# A nanobody against a Mortierella HPt domain-containing protein

The target is an HPt domain-containing protein from an unclassified Mortierella.

Target sequence: MDDEDEFSKNLVHNYFEQAQSAFDDMDAAMSSSDLAALSRLGHFLKGSSAQLGVLKVKASCEKLQYYGQGKDAQGQHSHISNEEAEKQIRILLVQMRREYDEAESYLRDFYREESPLSQE

Starting nanobody, numbered sequentially along the chain like the target: QVQLQESGGGLVQAGGSLRLSCAASERIPRIEAIGWFRQAPGREREFLAQISRADGKTYYAESVKDRTTISRDNAKNTVYLEMNNLNADDTGIYFCAAAYELWVTEPELWGYWGQGTQVTVSS

In silico complex, binder last:
Amino acid sequence: MDDEDEFSKNLVHNYFEQAQSAFDDMDAAMSSSDLAALSRLGHFLKGSSAQLGVLKVKASCEKLQYYGQGKDAQGQHSHISNEEAEKQIRILLVQMRREYDEAESYLRDFYREESPLSQE
Amino acid sequence: QVQLQESGGGLVQAGGSLRLSCAASERIPRIEAIGWFRQAPGREREFLAQISRADGKTYYAESVKDRTTISRDNAKNTVYLEMNNLNADDTGIYFCAAAYELWVTEPELWGYWGQGTQVTVSS
């Protein structure tokens, strides 16, 4: 077993833990209407997703980052209210959670197939 | 991949009842609500009813609450929609859906959707 395979498994397992924590924090930020926290969480999860090539989650995180900054989905300034930004973010989070769940399922199956003596 | 599967659609006489079932192919993590929508020809999807995954509390659209019941069978992992006293305006495609957030009624806030089952009410 080469070091490249072990590094990739560890990176993926760290990603799952980081993503779960980020989604929990996003829920908390939505409850407190903390748009700045949502932008920082989007930036964080975007980087983690890019590292693993999880491209749909990366793209959605970029939009979250922009909406949390008062920008539109393309990163341009917008005069929308905080309430409208929160509405857009609520819709975006539904898409992002589904995209993440699909990626997690794929990555777990991929590494379980390569690890025939899986403990759980 | 999560799939929601509706069953129980078909032709129903006016004044009759529909009973629809929704089964999930596997447990969906973090889902808080399972619910039903319908879409009449040429119309947007309309919220009908939802049930909380955690405690089974229910919420109904005002337009149908007098004749509609949503329920669940935990042993079968199935959610049901019953609607009585049907009329022609109830004709449409009925969708099962799941959401990460309770008590929302906007279709865009629901993350998982079934294929839909046709209900046609004849006079």

All structures and binding outcomes here come from computer prediction, and none has been measured experimentally.

## The CDR1 arginine and the CDR3 contacts

The first variant makes the swap R30→I in the binder's CDR1, and predicted affinity falls. The arginine forms a hydrogen bond with target Q20 and a salt bridge with target D101. Isoleucine can do neither and only grazes target R97. The position appears to need a long, polar side chain that can reach the acidic D101.

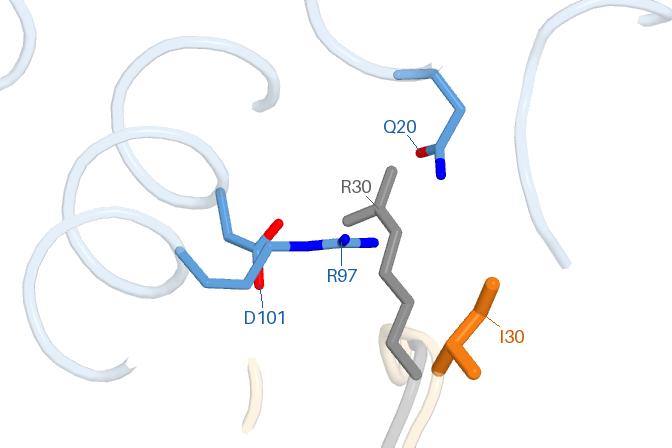
Binder R30→I near target Q20, R97 and D101, with the old side chain in gray, the new one in orange and target residues in blue. These views use one predicted model apiece and draw its polar contacts as dashes; some don't hold up in repeat predictions, and the text doesn't count them.

With Y100→K/E101→Q/E108→M/Y112→Q, all in CDR3, the design ranks far lower. Before the swaps, binder Y100 packs against target R97 and hydrogen-bonds to target D101, while binder E101 forms a salt bridge with target R90. Binder E108 and Y112 rest on target I91 and R98, respectively. Afterward the nanobody has no reliable predicted placement. Losing aromatic rings and acidic groups beside an arginine-rich surface is a plausible cause, but no single swap can be blamed.

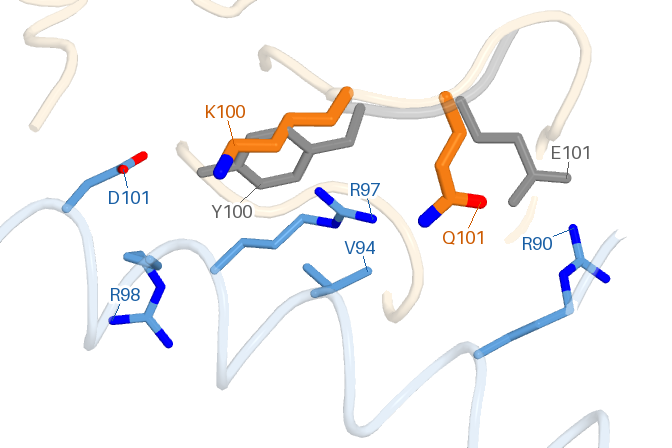
Binder Y100→K/E101→Q, laid onto the earlier design's pose, with target R90, V94, R97, R98 and D101.

The CDR3 swap W110→F underperforms in silico. Both rings make only glancing contact with target V94, so the direct contacts do not explain the result. Elsewhere, binder R30 gains packing against target F23 and loses its salt bridge to target D101. The tryptophan may therefore matter indirectly, by supporting the arrangement of the loops.

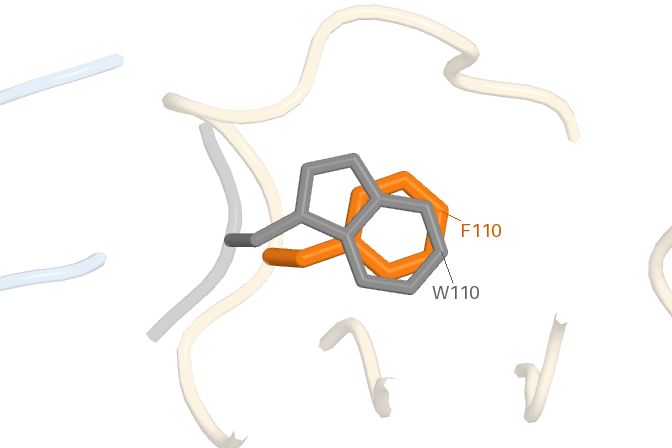
Binder W110→F, with no target residue close enough to be drawn.

Reversing a CDR3 charge with E101→R makes the modelled interaction weaker. The glutamate pairs with target R90, whereas the arginine forms a salt bridge with target D27 and comes close to the positive charge of target R97. This position can reach partners of either sign, but here the new pairing apparently fails to repay the lost one and the nearby repulsion. The starting sequence remains the working design.

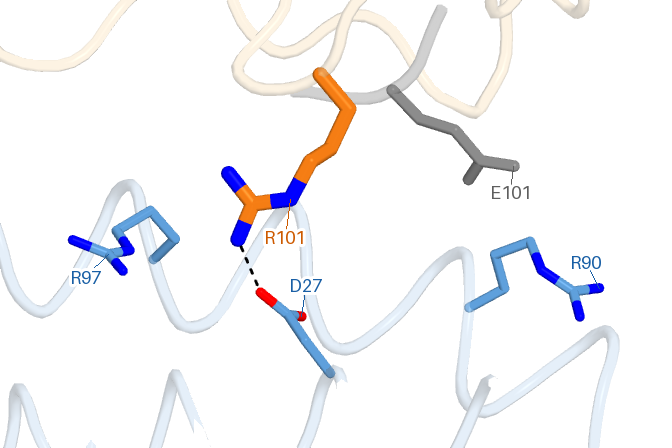
Binder E101→R with target D27, R90 and R97.

## The far end of CDR3

Shortening a binder side chain with L109→A brings a large predicted loss. The leucine packs against target R90 and I91, where the hydrocarbon stem of an arginine and a branched nonpolar side chain offer a surface to bury. With alanine, the complex can no longer be modelled with confidence. Because this swap is made alone, it suggests that bulk at position 109 helps anchor the interface.

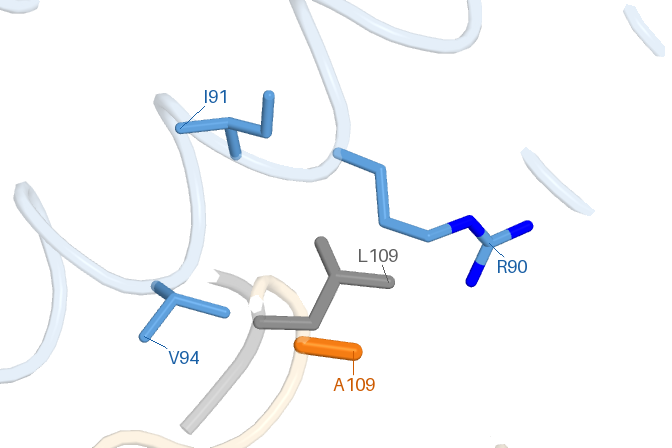
Binder L109→A with target R90, I91 and V94.

The next variant, P29→A/Y100→F/E108→L/Y112→D, underperforms by a wide margin. In the working design, binder P29 lies against target D101, and binder Y100, E108 and Y112 pack on target R97, I91 and R98 in turn. The variant has no dependable pose from which to read new contacts. Phenylalanine lacks the hydroxyl that tyrosine can offer target D101, and aspartate has no ring to lay against target R98, though neither effect is isolated.

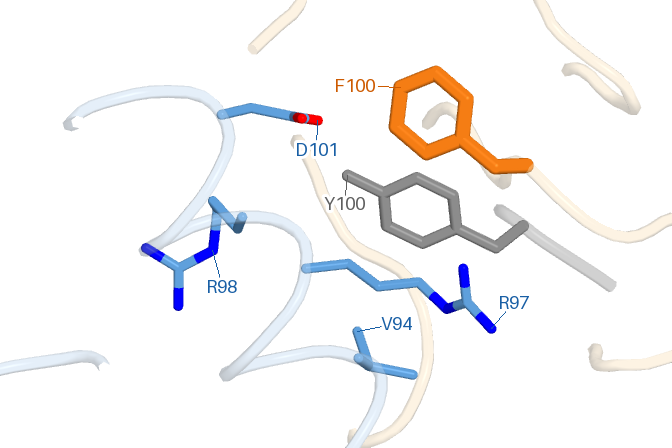
Binder Y100→F, laid onto the earlier design's pose, with target V94, R97, R98 and D101.

When G111→A adds a methyl group to CDR3, predicted affinity rises. The glycine makes a backbone hydrogen bond to target R98. In this model the alanine no longer shows that bond and only brushes target V94 and R98, so the contacts alone do not account for the gain. Alanine restricts the backbone more than glycine does and may steady the loop. The working design now carries A111.

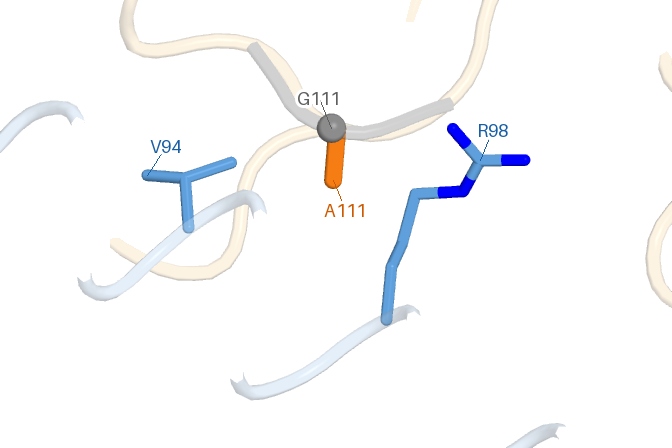
Binder G111→A with target V94 and R98.

## CDR1 and the packing residues of CDR3

Combining R30→S/Y100→I/V104→I/L109→P makes the modelled interaction much weaker. In the working design, binder R30 bridges to target D101 while lying near the like charge of target R97. Binder Y100 retains its packing on target R97 and its bond to D101, binder V104 just reaches target R90, and binder L109 covers target R90 and I91. The variant settles into no convincing pose. Serine removes a charge, isoleucine replaces an aromatic ring and proline constrains the backbone, and any of these could contribute.

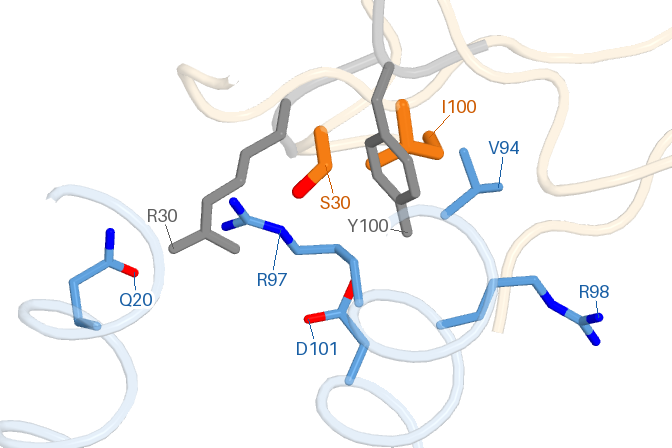
Binder R30→S/Y100→I, laid onto the earlier design's pose, with target Q20, V94, R97, R98 and D101.

For P29→I/R30→W/Y100→W/V104→I, predicted affinity falls steeply. Binder P29 has no persistent target contact at this stage and binder V104 very little, but binder R30 and Y100 both bond to target D101. Tryptophan supplies neither the arginine's charge nor the tyrosine's hydroxyl, and the resulting placement is too uncertain to interpret. Added hydrophobic bulk seems a poor substitute for these polar contacts, although the swaps can only be judged together.

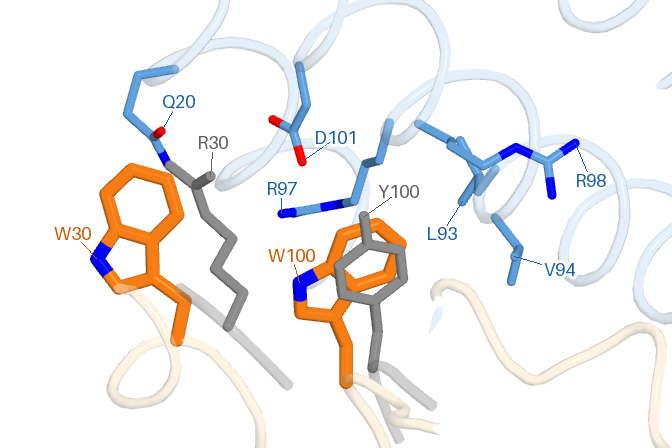
Binder Y100→W/R30→W with target Q20, L93, V94, R97, R98 and D101.

On its own, L109→D ranks far below the working design. The binder leucine's packing on target R90 and I91 gives way to a complex with no trustworthy pose. An acid might seem a natural partner for R90, but aspartate is short, costly to bury and poorly matched to I91. As with alanine, the likely problem is lost nonpolar coverage.

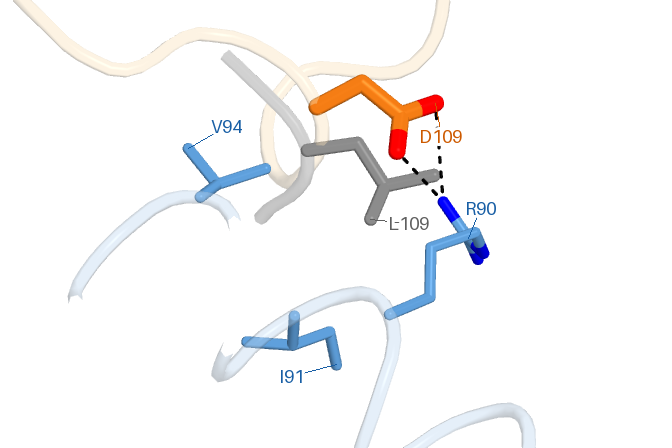
Binder L109→D with target R90, I91 and V94.

The more conservative L109→V gives a predicted loss, though a smaller one. Valine still packs on target R90 but no longer on I91, and a new salt bridge between binder E106 and target R90 does not make up the difference. Together, the single swaps suggest that this position needs both nonpolar character and enough length to reach I91. The working design keeps its leucine.

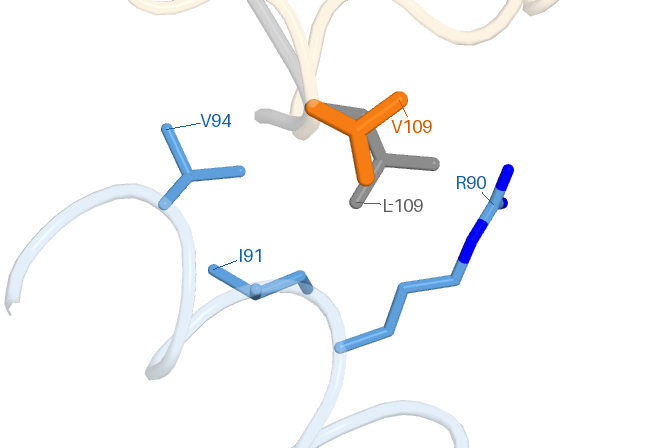
Binder L109→V with target R90, I91 and V94.

In CDR1, P29→S outperforms the working design in silico. The proline has no lasting target contact, and the serine touches target D101 only lightly. The larger change is at binder Y100, which gains hydrogen bonds to the backbone of target R97 and R98 and packing against target D101. Removing the rigid proline may let the neighboring CDR3 seat more closely. S29 joins A111 in the working design.

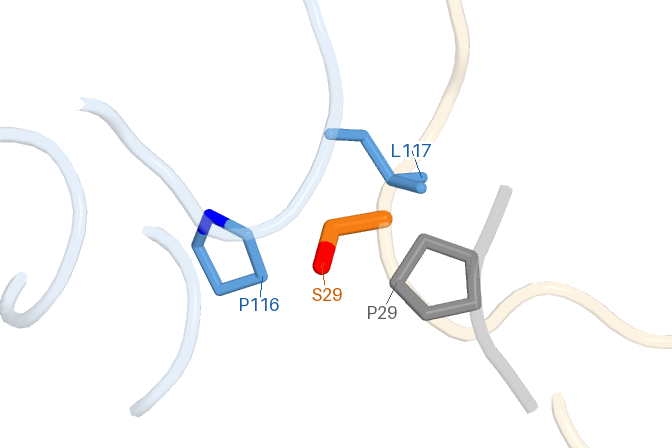
Binder P29→S with target P116 and L117.

## CDR3 along target R90 and I91

The variant A54→K/E101→K/V104→G/L109→Y ranks higher than the working design. Binder position 54, in CDR2, makes no stable target contact with either side chain. Binder K101 gives up the glutamate's salt bridge to target R90 and instead packs against and pairs with target D27, close to the like charge of target R97. Binder G104 loses the valine's faint contact with target R90, while binder Y109 preserves the packing on target R90 and I91.

The unchanged binder W103 now packs against target R90, L93 and V94, although binder Y100 loses its bond to the backbone of target R98. Glycine may give the adjacent tryptophan room to settle, and that packing could explain the gain. No swap earns individual credit, however, and arginine at binder position 101 made a similar salt bridge yet ranked lower when introduced alone. All four swaps pass into the working design.

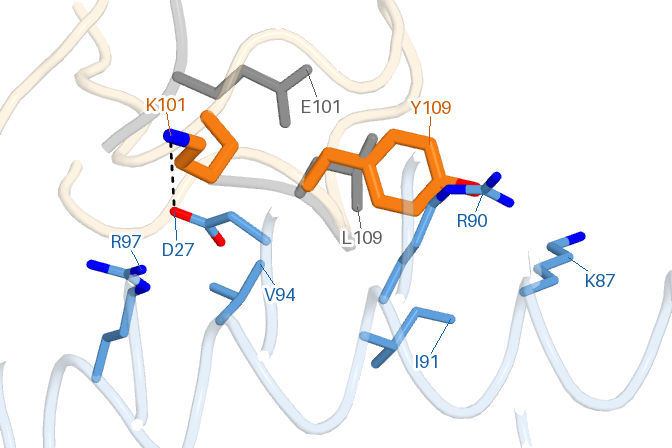
Binder L109→Y/E101→K with target D27, K87, R90, I91, V94 and R97.

Placing a ring in CDR3 with E108→Y causes a large predicted loss. The glutamate packs on target I91, but the tyrosine variant cannot be placed reliably. That contact does not explain so steep a drop. The ring may be hard to accommodate, or the negative charge may be useful near the target's basic residues.

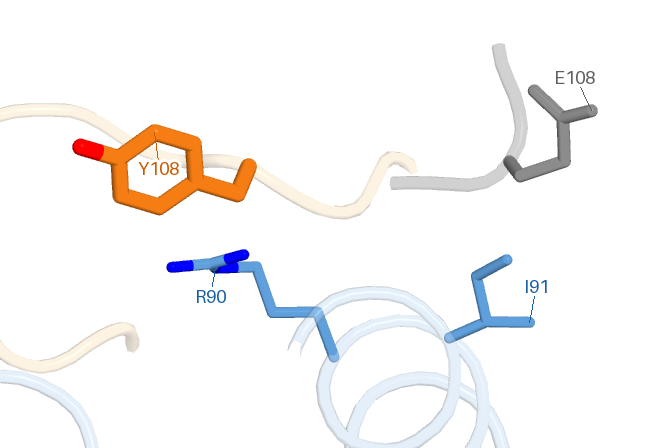
Binder E108→Y, laid onto the earlier design's pose, with target R90 and I91.

With E108→R, the modelled interaction gets weaker. Arginine keeps the packing on target I91 but brings a positive charge close to target K87, and binder Y100 loses its hydrogen bond to the backbone of target R97. Glutamate probably suits this position because its stem can touch I91 while its charge complements the surroundings. E108 stays.

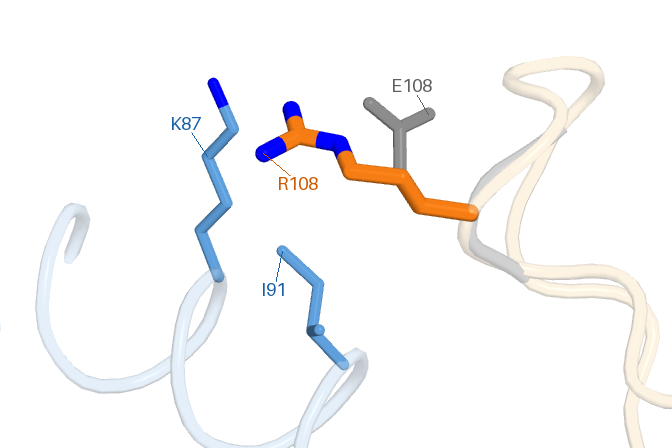
Binder E108→R with target K87 and I91.

## What the target wants from a binder

The best design carries P29→S/A54→K/E101→K/V104→G/L109→Y/G111→A. It ranks far above the starting nanobody in silico, and its interface is predicted with confidence.

Final sequence: QVQLQESGGGLVQAGGSLRLSCAASERISRIEAIGWFRQAPGREREFLAQISRKDGKTYYAESVKDRTTISRDNAKNTVYLEMNNLNADDTGIYFCAAAYKLWGTEPEYWAYWGQGTQVTVSS

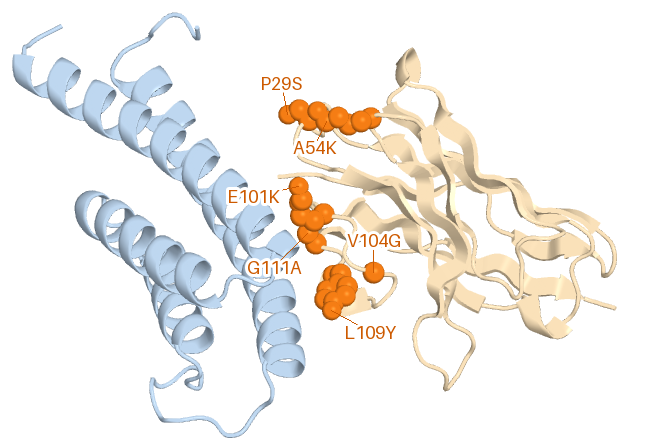
The whole final complex, with the target in pale blue, the binder in pale orange and the side chains that differ from the start as orange spheres.

The predictions favor a binder that covers the helical surface from target R90 to R98 with substantial side chains. Binder position 109 needs enough hydrophobic bulk to span target R90 and I91, which leucine provides, as does tyrosine in the final combination. Binder W103 covers target R90, L93 and V94. Binder Y112 and A111 pack against target R98, with A111 also making a backbone hydrogen bond to it in the final model.

Around this packing, the models favor well-placed polar groups. Binder R30 forms salt bridges with target D101 and E104. Binder Y100 packs on target R97, R98 and D101 and hydrogen-bonds to D101 and the backbone of R97, although its importance is never tested by a lone swap. Binder K101 pairs with target D27, a choice supported only as part of a group, and glutamate is preferred at binder position 108 beside target I91 and K87.

Residues with little direct contact also count, with the predictions favoring serine at binder position 29, tryptophan at 110 and alanine at 111. They argue against small or acidic side chains at binder position 109, tyrosine or arginine at 108, isoleucine in place of R30, and replacing binder Y100 together with other contact residues.